Fitting a nanobody to the Trp86 surface of a nucleotidyltransferase domain

How can a small binding domain hold a surface that is greasy in the middle and polar at its edges? Nonpolar side chains must cover the greasy part without crowding, while the polar groups around it still need partners. The target here is a polymerase beta nucleotidyltransferase domain-containing protein from Bacillota, and the binder is a nanobody. Every structure and every binding outcome below is computed, not measured, so read each effect as a prediction.

Target sequence: MVGMEVQFDPVRARETWRRRAARKAEEEQGLREAALARARIIAARLKKDYGVKRVYLYGSLAWGRFDEHSDIDLFAVGFPRSANYWAALAAMEHLAVPFPLQIILAETAHPSLRQRVEREGVPL
Starting nanobody, the first template: QVQLQESGGGLVQAGGSLRLSCAASGRTSSIYGMGWFRQAPGKEREFVAAIRWSDGSTKYVDSVKGRFTISRDNSKNTVYLEMNSLKPEDTAVYYCGALVRELTGYGTIVDRLYWGQGTQVTVSS

Folding the sequences together gives this model.
Amino acid sequence: MVGMEVQFDPVRARETWRRRAARKAEEEQGLREAALARARIIAARLKKDYGVKRVYLYGSLAWGRFDEHSDIDLFAVGFPRSANYWAALAAMEHLAVPFPLQIILAETAHPSLRQRVEREGVPL
Amino acid sequence: QVQLQESGGGLVQAGGSLRLSCAASGRTSSIYGMGWFRQAPGKEREFVAAIRWSDGSTKYVDSVKGRFTISRDNSKNTVYLEMNSLKPEDTAVYYCGALVRELTGYGTIVDRLYWGQGTQVTVSS
Repeated sequence: MVGMEVQFDPVRARETWRRRAARKAEEEQGLREAALARARIIAARLKKDYGVKRVYLYGSLAWGRFDEHSDIDLFAVGFPRSANYWAALAAMEHLAVPFPLQIILAETAHPSLRQRVEREGVPL
Repeated sequence: QVQLQESGGGLVQAGGSLRLSCAASGRTSSIYGMGWFRQAPGKEREFVAAIRWSDGSTKYVDSVKGRFTISRDNSKNTVYLEMNSLKPEDTAVYYCGALVRELTGYGTIVDRLYWGQGTQVTVSS
């Protein structure tokens, strides 16, 4: 039994790694679901309270892997010039907690991004 | 990264005045507006006043119009909020906010709002 104190077991090491990978994937799925729920609430509030016409998801939440370093990325079409942009940003950031929030206005976005998001973005 | 430091809060009688200051440091070249928000206990953070760098335009919540004035130091990333005719309803933690343009990982420029730690204003009746 002497060698039992130095017990490296490659089968157990692989099983530990697989369990960690499965937990990671489950955690990322949970983050994605929480971020999507917040994005839908935020989009609804932008339309109702601030007069925004359309809201799209883009970035990792729309097209990629969403993890603990990811932001909620929203693209807003038709943000009225008369609306209080400061108040909207602050309120939507609060609703996004714990996720960082980025909102791009279609009216000021680079044309290439606007075309991509309007074609490929996920409408909310 | 932008850091914001508020100062000038305190205890004042109703009808009195206070002047809040907010100094920005760090990557201040990308700031294009600053403003003030406030949060009373149990309430959401609410917009108070803001000033935009590009044209100097200001915006105020209706409840403070005529009583509060936001201004900017000519040389700086410092803003002030002069608060006159203070009321008990103005009691809150006042937060400075800075509107910052940042380059994203998608090669686009977005707006982000950065916050200070807040300064307490208490207006006694």

On the target, helical residues Trp86, Ala87, Leu89 and Ala90 form the nonpolar centre, with Tyr85 and Glu93 close by. A strand carrying Gln102, Ile103 and Ile104 forms a second patch, and Tyr58, Gly59 and Asp71 lie in loops. The nanobody meets the helices with framework residues Phe37, Phe47 and Trp115, with CDR2, and with Leu99 and Leu113 of CDR3. The rest of CDR3 reaches the strand and loops, where its Arg112 forms a salt bridge with target Asp71.

1. Indicate whether replacing glycine 33 with proline (CDR1), lysine 59 with serine (CDR2), and valine 110 with isoleucine and leucine 113 with valine (both CDR3) raises, lowers or preserves binding to the target. In the template, Gly33 only grazes Trp86, Lys59 packs on Asn84, Val110 covers Gln102 and Ile104, and binder Leu113 sits on Trp86 and Ala90. The prediction is that it lowers binding, so the template stands. Pro33 now packs on Trp86 and Ile110 keeps its predecessor's contacts. Val113 adds Leu89 and a backbone hydrogen bond to Glu93, while Ser59 loses Asn84. That one lost contact hardly explains the result, and the four replacements cannot be separated.

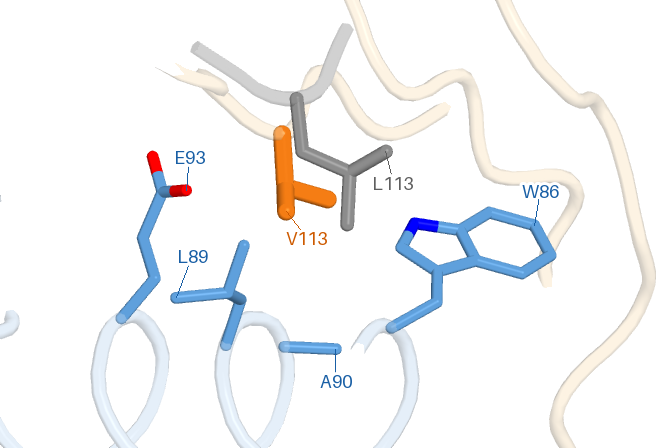
Leucine 113 to valine, with the old side chain gray, the new one orange and target residues Trp86, Leu89, Ala90 and Glu93 blue. Dashes in these pictures mark polar contacts in a single prediction; the description keeps to bonds found in a majority of the models.

2. In terms of binding, is the variant with glycine 33 to serine, lysine 59 to aspartate, tyrosine 106 to threonine and leucine 113 to tryptophan an improvement or a regression over the template? Tyr106, in CDR3, packs on Tyr58 and Gly59 and its side chain hydrogen-bonds to the backbone of Ser60; the other three contacts are as before. It is a large predicted regression, and the template is kept. The model gives no reliable placement for this candidate, so new contacts cannot be read. One plausible factor is that threonine lacks the aromatic ring that tyrosine lays on the loop.

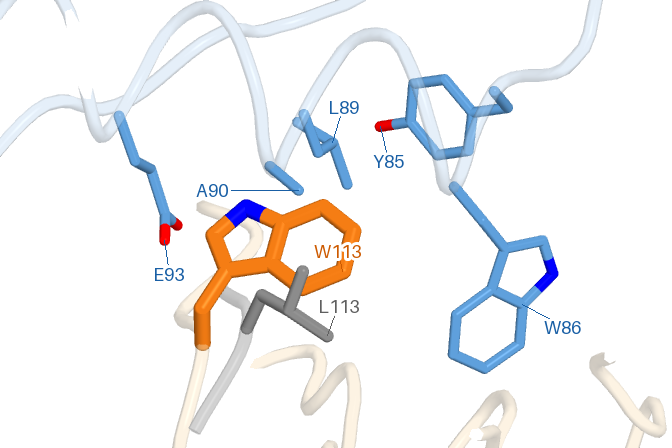
Leucine 113 to tryptophan, laid onto the earlier design's pose, near target residues Tyr85, Trp86, Leu89, Ala90 and Glu93.

3. Alanine 50 in CDR2 packs on Trp86, and Leu99 in CDR3 packs on Tyr85 and Trp86. If I introduce alanine 50 to glutamine and leucine 99 to methionine, does binding go down? No, it is predicted to hold about steady, and the template does not change. Gln50 still packs on Trp86, and Met99 keeps Trp86 while exchanging Tyr85 for Leu89. Leucine and methionine are both nonpolar and similar in size, which probably helps the swap pass, although Phe47 and binder Leu113 lose their contacts with Trp86.

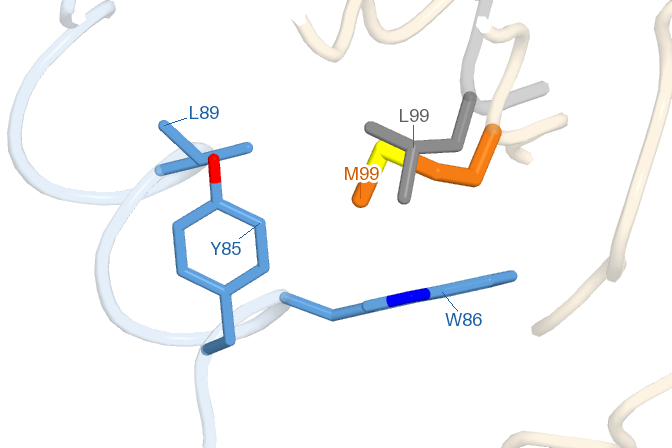
Leucine 99 to methionine, beside target residues Tyr85, Trp86 and Leu89.

4. How would you characterise the impact of lysine 59 to arginine, tyrosine 106 to glutamine, aspartate 111 to glycine and leucine 113 to phenylalanine on the bound state? Asp111, in CDR3, packs on Tyr85 and hydrogen-bonds to it; the other three residues hold Asn84, the Tyr58 loop and the Trp86 surface. The bound state is predicted to be strongly destabilised, and the template remains. No dependable pose emerges. Glycine has no side chain to offer Tyr85, which may contribute, but the blame cannot be assigned within the set.

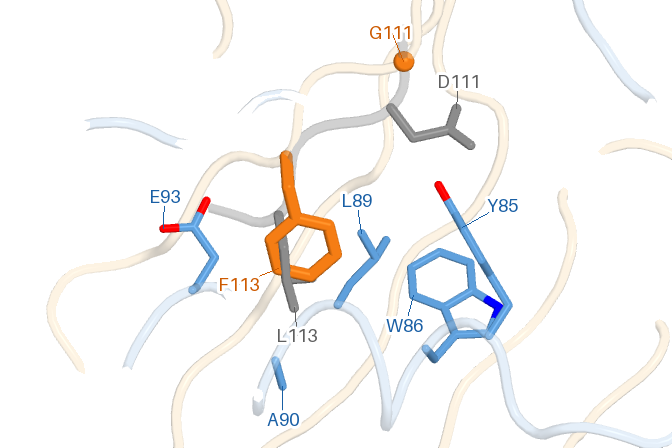
Leucine 113 to phenylalanine and aspartate 111 to glycine, with target residues Tyr85, Trp86, Leu89, Ala90 and Glu93.

5. Indicate whether glycine 35 to tryptophan, leucine 99 to phenylalanine, threonine 108 to leucine and valine 110 to phenylalanine raises, lowers or preserves binding. Gly35, in CDR1, lightly touches Trp86. Leu99 packs on Tyr85 and Trp86, Thr108 on Ile104 and the target's own Leu113, and Val110 on Gln102 and Ile104. The combination is predicted to lower binding sharply, so nothing is carried forward. The modelled placement is unreliable. All four new side chains are larger than the old ones, so crowding is a reasonable suspicion.

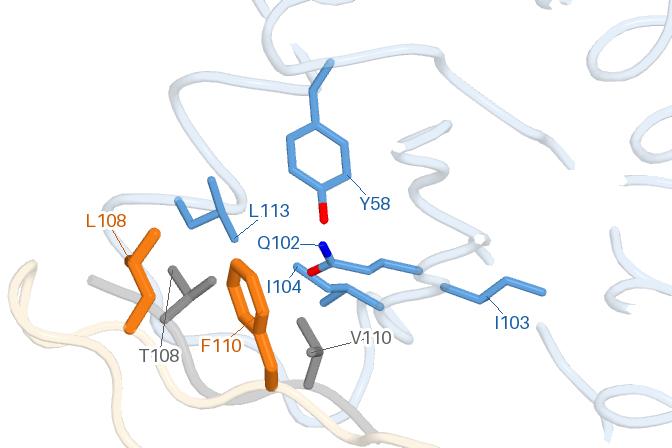
Valine 110 to phenylalanine and threonine 108 to leucine, laid onto the earlier design's pose, near target residues Tyr58, Gln102, Ile103, Ile104 and Leu113.

6. Arginine 52 in CDR2 and isoleucine 109 in CDR3 have no steady contact with the target. Is the variant with arginine 52 to methionine and isoleucine 109 to threonine an improvement or a regression? It is a predicted improvement, and both replacements enter the template. Met52 now packs on Trp86, while Thr109 just reaches Ile104. A likely reason is that a nonpolar side chain suits the tryptophan surface better than a charged one, though the pair was not tested apart.

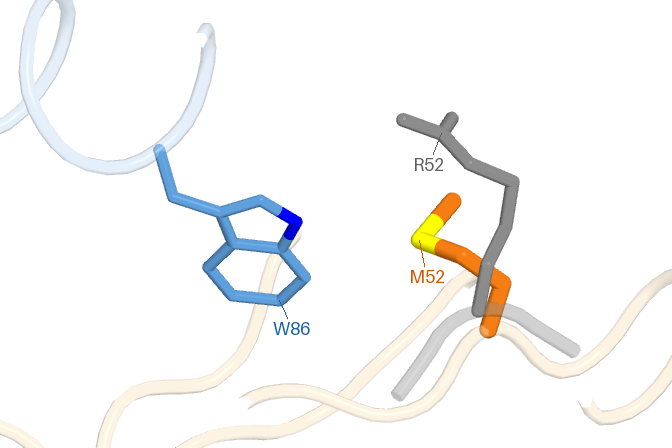
Arginine 52 to methionine, beside target residue Trp86.

7. In this template, Leu99 packs on Trp86, and binder Leu113 covers Trp86, Leu89 and Ala90. Gly35 still grazes Trp86, and Thr108 still packs on Ile104 and target Leu113. If I introduce glycine 35 to aspartate, leucine 99 to aspartate, threonine 108 to glutamine and leucine 113 to asparagine, does binding go down? Yes, it is predicted to drop a long way, and the template is unchanged. The pose cannot be trusted in detail. Charged and polar groups now face a nonpolar surface, which probably costs much of the packing.

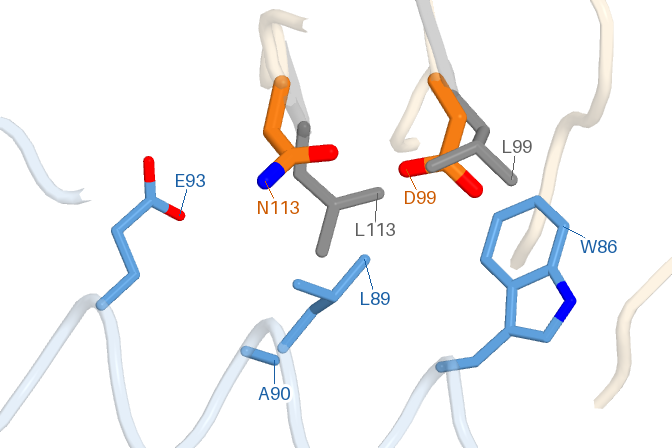
Leucine 113 to asparagine and leucine 99 to aspartate, laid onto the earlier design's pose, near target residues Trp86, Leu89, Ala90 and Glu93.

8. How would you characterise the impact of arginine 101 to proline and leucine 103 to isoleucine on the bound state? Both residues belong to CDR3, and neither holds the target steadily. The bound state is predicted to be essentially unaltered, and the template stays as it was. Pro101 and Ile103 make no steady contact either, which fits the flat result.

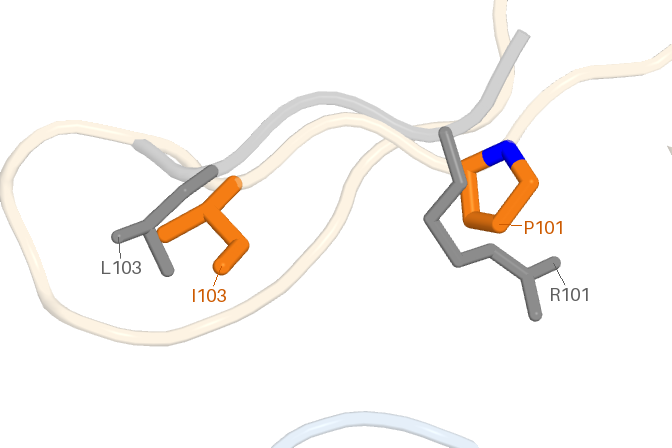
Arginine 101 to proline and leucine 103 to isoleucine, with no target residue close enough to be drawn.

9. Indicate whether glycine 33 to isoleucine together with tyrosine 106 to valine raises, lowers or preserves binding. Gly33 brushes Trp86, while Tyr106 packs on Tyr58, Gly59 and target Leu113. The pair is predicted to lower it greatly, and the template is retained. Ile33 does pack on Trp86, but Met52 loses that same residue, and Val106 reaches nothing steadily. Valine is smaller than tyrosine and has no ring, which probably explains the empty contact at 106.

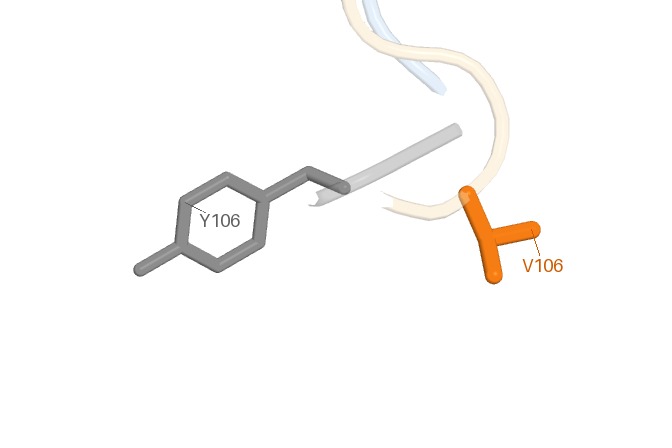
Tyrosine 106 to valine, with the old binder laid onto the new pose and no target residue close enough to be drawn.

10. Is the variant with glycine 35 to leucine and threonine 108 to leucine an improvement or a regression over the template? Gly35 lies lightly against Trp86, and Thr108 packs on Ile104 and target Leu113. It is a large predicted regression, so the template holds. No pose is clear enough to show new contacts. Both residues become bulkier and nonpolar, and either change could be responsible.

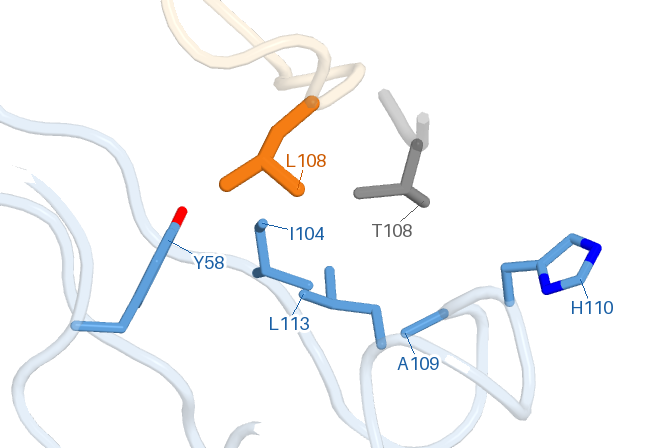
Threonine 108 to leucine, laid onto the earlier design's pose, near target residues Tyr58, Ile104, Ala109, His110 and Leu113.

11. Four CDR3 residues change next: glutamate 102 to leucine, leucine 103 to isoleucine, threonine 108 to serine and valine 110 to serine. The first two touch nothing steadily; Thr108 packs on Ile104 and target Leu113, and Val110 on Gln102 and Ile104. If I introduce them, does binding go down? No, it is predicted to go up, and all four join the template. Ser108 keeps Ile104, and its side chain hydrogen-bonds to the backbone of His110. Ser110 touches the strand only lightly, Leu102 and Ile103 remain without contact, and the binder's Thr104 now packs on Ile104. The new hydrogen bond may help, but the set does not isolate it.

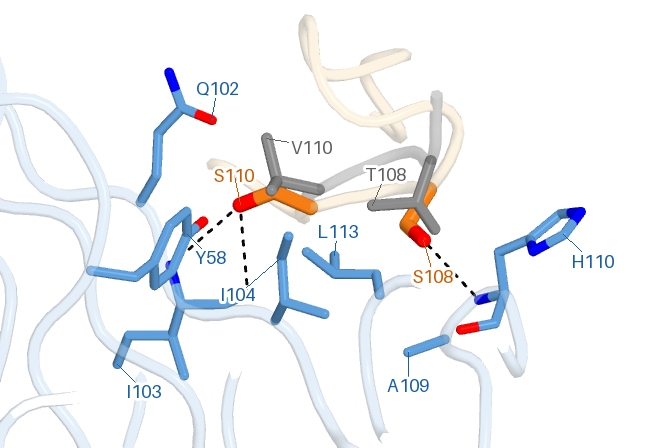
Threonine 108 to serine and valine 110 to serine, near target residues Tyr58, Gln102, Ile103, Ile104, Ala109, His110 and Leu113.

12. How would you characterise the impact of glycine 33 to glutamate and serine 110 to isoleucine on the bound state? Gly33 barely meets Trp86, and Ser110 rests lightly on Gln102, Ile103 and Ile104. The bound state is predicted to be strongly destabilised, and the template survives. Glu33 packs on Trp86 and hydrogen-bonds to it, and Ile110 packs on Ile104. Yet Met52 loses Trp86, Thr104 loses Ile104 and Tyr106 loses Tyr58. The local gains may simply not repay those losses.

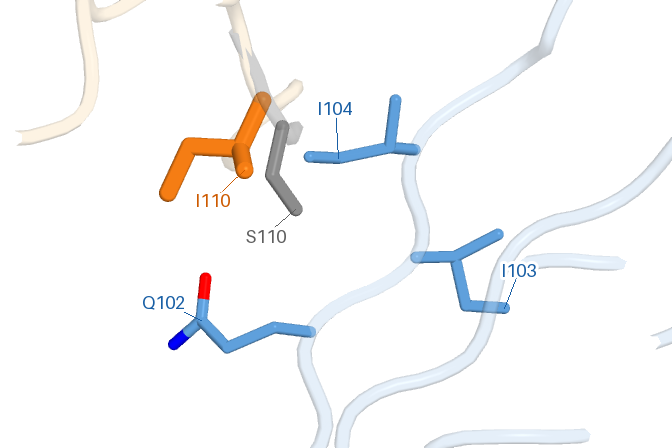
Serine 110 to isoleucine, beside target residues Gln102, Ile103 and Ile104.

13. Indicate whether serine 110 to methionine and leucine 113 to arginine raises, lowers or preserves binding. Ser110 touches the strand lightly; binder Leu113 packs on Trp86, Leu89 and Ala90, and its backbone hydrogen-bonds to Glu93. The pair is predicted to lower binding heavily, so the template is kept. The model settles on no credible pose. Arginine might seem a match for the negative charge of Glu93, but it also brings a charge to a nonpolar surface, a likely cost.

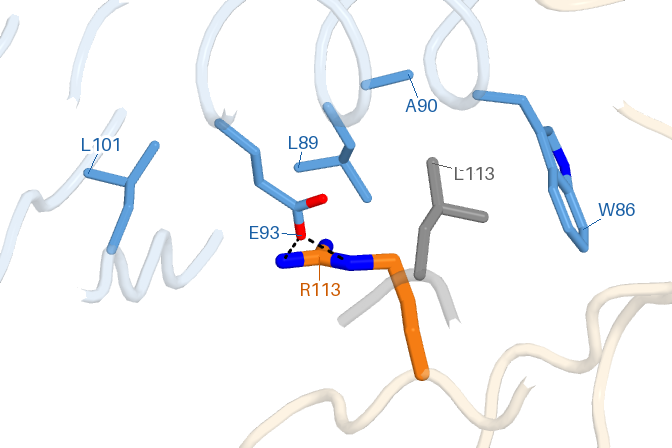
Leucine 113 to arginine, near target residues Trp86, Leu89, Ala90, Glu93 and Leu101.

14. In CDR1, Tyr32 has no steady contact and Met34 only skims Trp86. Is the variant with tyrosine 32 to lysine and methionine 34 to leucine an improvement or a regression? It is a predicted improvement, and both replacements are carried forward. Lys32 still makes no steady contact, and Leu34 touches Trp86 as lightly as methionine did. The contacts therefore do not explain the gain.

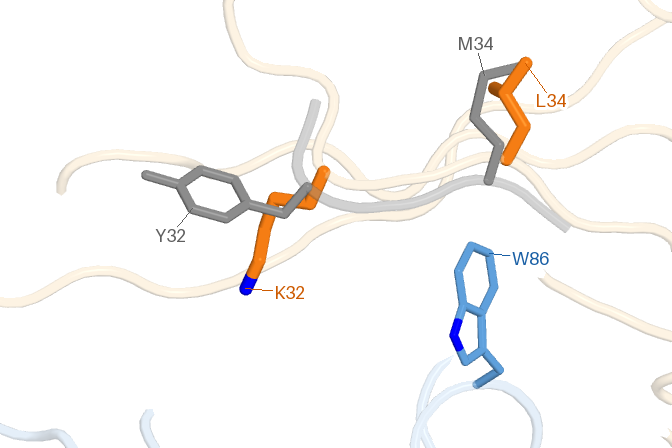
Methionine 34 to leucine and tyrosine 32 to lysine, with target residue Trp86.

15. If I introduce leucine 34 to isoleucine and alanine 50 to serine, does binding go down? Leu34 skims Trp86, and Ala50 packs on it. No, binding is predicted to hold about steady, and the template is not replaced. Ile34 touches as lightly as before, while Ser50 keeps the packing and adds a hydrogen bond to Trp86. That extra bond brings no predicted advantage, at least in this pairing.

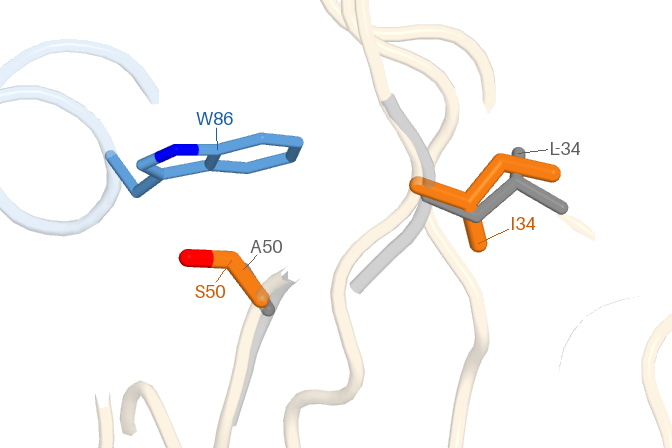
Alanine 50 to serine and leucine 34 to isoleucine, beside target residue Trp86.

The overall best is thus the template left by candidate 14, predicted to bind far better than the starting nanobody. It carries Lys32, Leu34, Met52, Leu102, Ile103, Ser108, Thr109 and Ser110.

Final nanobody: QVQLQESGGGLVQAGGSLRLSCAASGRTSSIKGLGWFRQAPGKEREFVAAIMWSDGSTKYVDSVKGRFTISRDNSKNTVYLEMNSLKPEDTAVYYCGALVRLITGYGSTSDRLYWGQGTQVTVSS

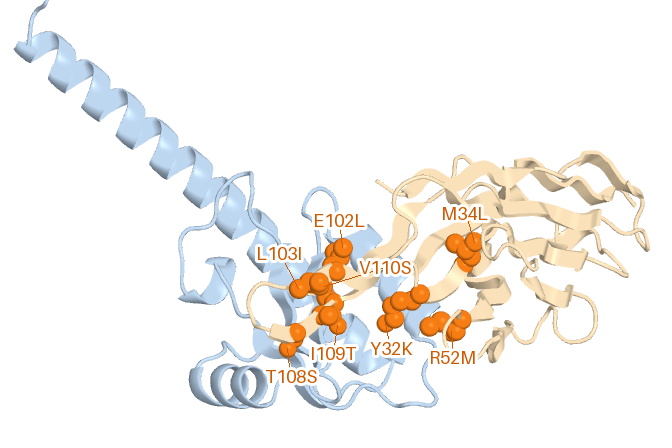
The whole final complex, with the target pale blue, the binder pale orange and the side chains that differ from the start shown as orange spheres.

What, then, does this target want from a binder? Around Trp86, the predictions favor nonpolar side chains of moderate size: leucine at 113, leucine or methionine at 99, and methionine at 52. At 113, every set containing valine, tryptophan, phenylalanine, asparagine or arginine is predicted to fare worse, though always alongside other changes. Position 50 is more forgiving, accepting alanine, glutamine or serine. Glycine looks the safer choice at 33 and 35, since every set that replaces either one loses ground in the predictions.

Toward the loops and strand, the predictions favor tyrosine at 106, where threonine, glutamine and valine all appear in losing sets, and small serines at 108 and 110. Larger residues brought in at those two positions accompany predicted losses. Aspartate at 111 and arginine at 112 answer Tyr85 and Asp71; the arginine was never varied, nor were Phe37, Phe47 and Trp115, so their importance is inferred from contacts alone. What to avoid is charge against the Trp86 surface, bulk where the fit is already close, and the assumption that one added contact must improve the predicted binding.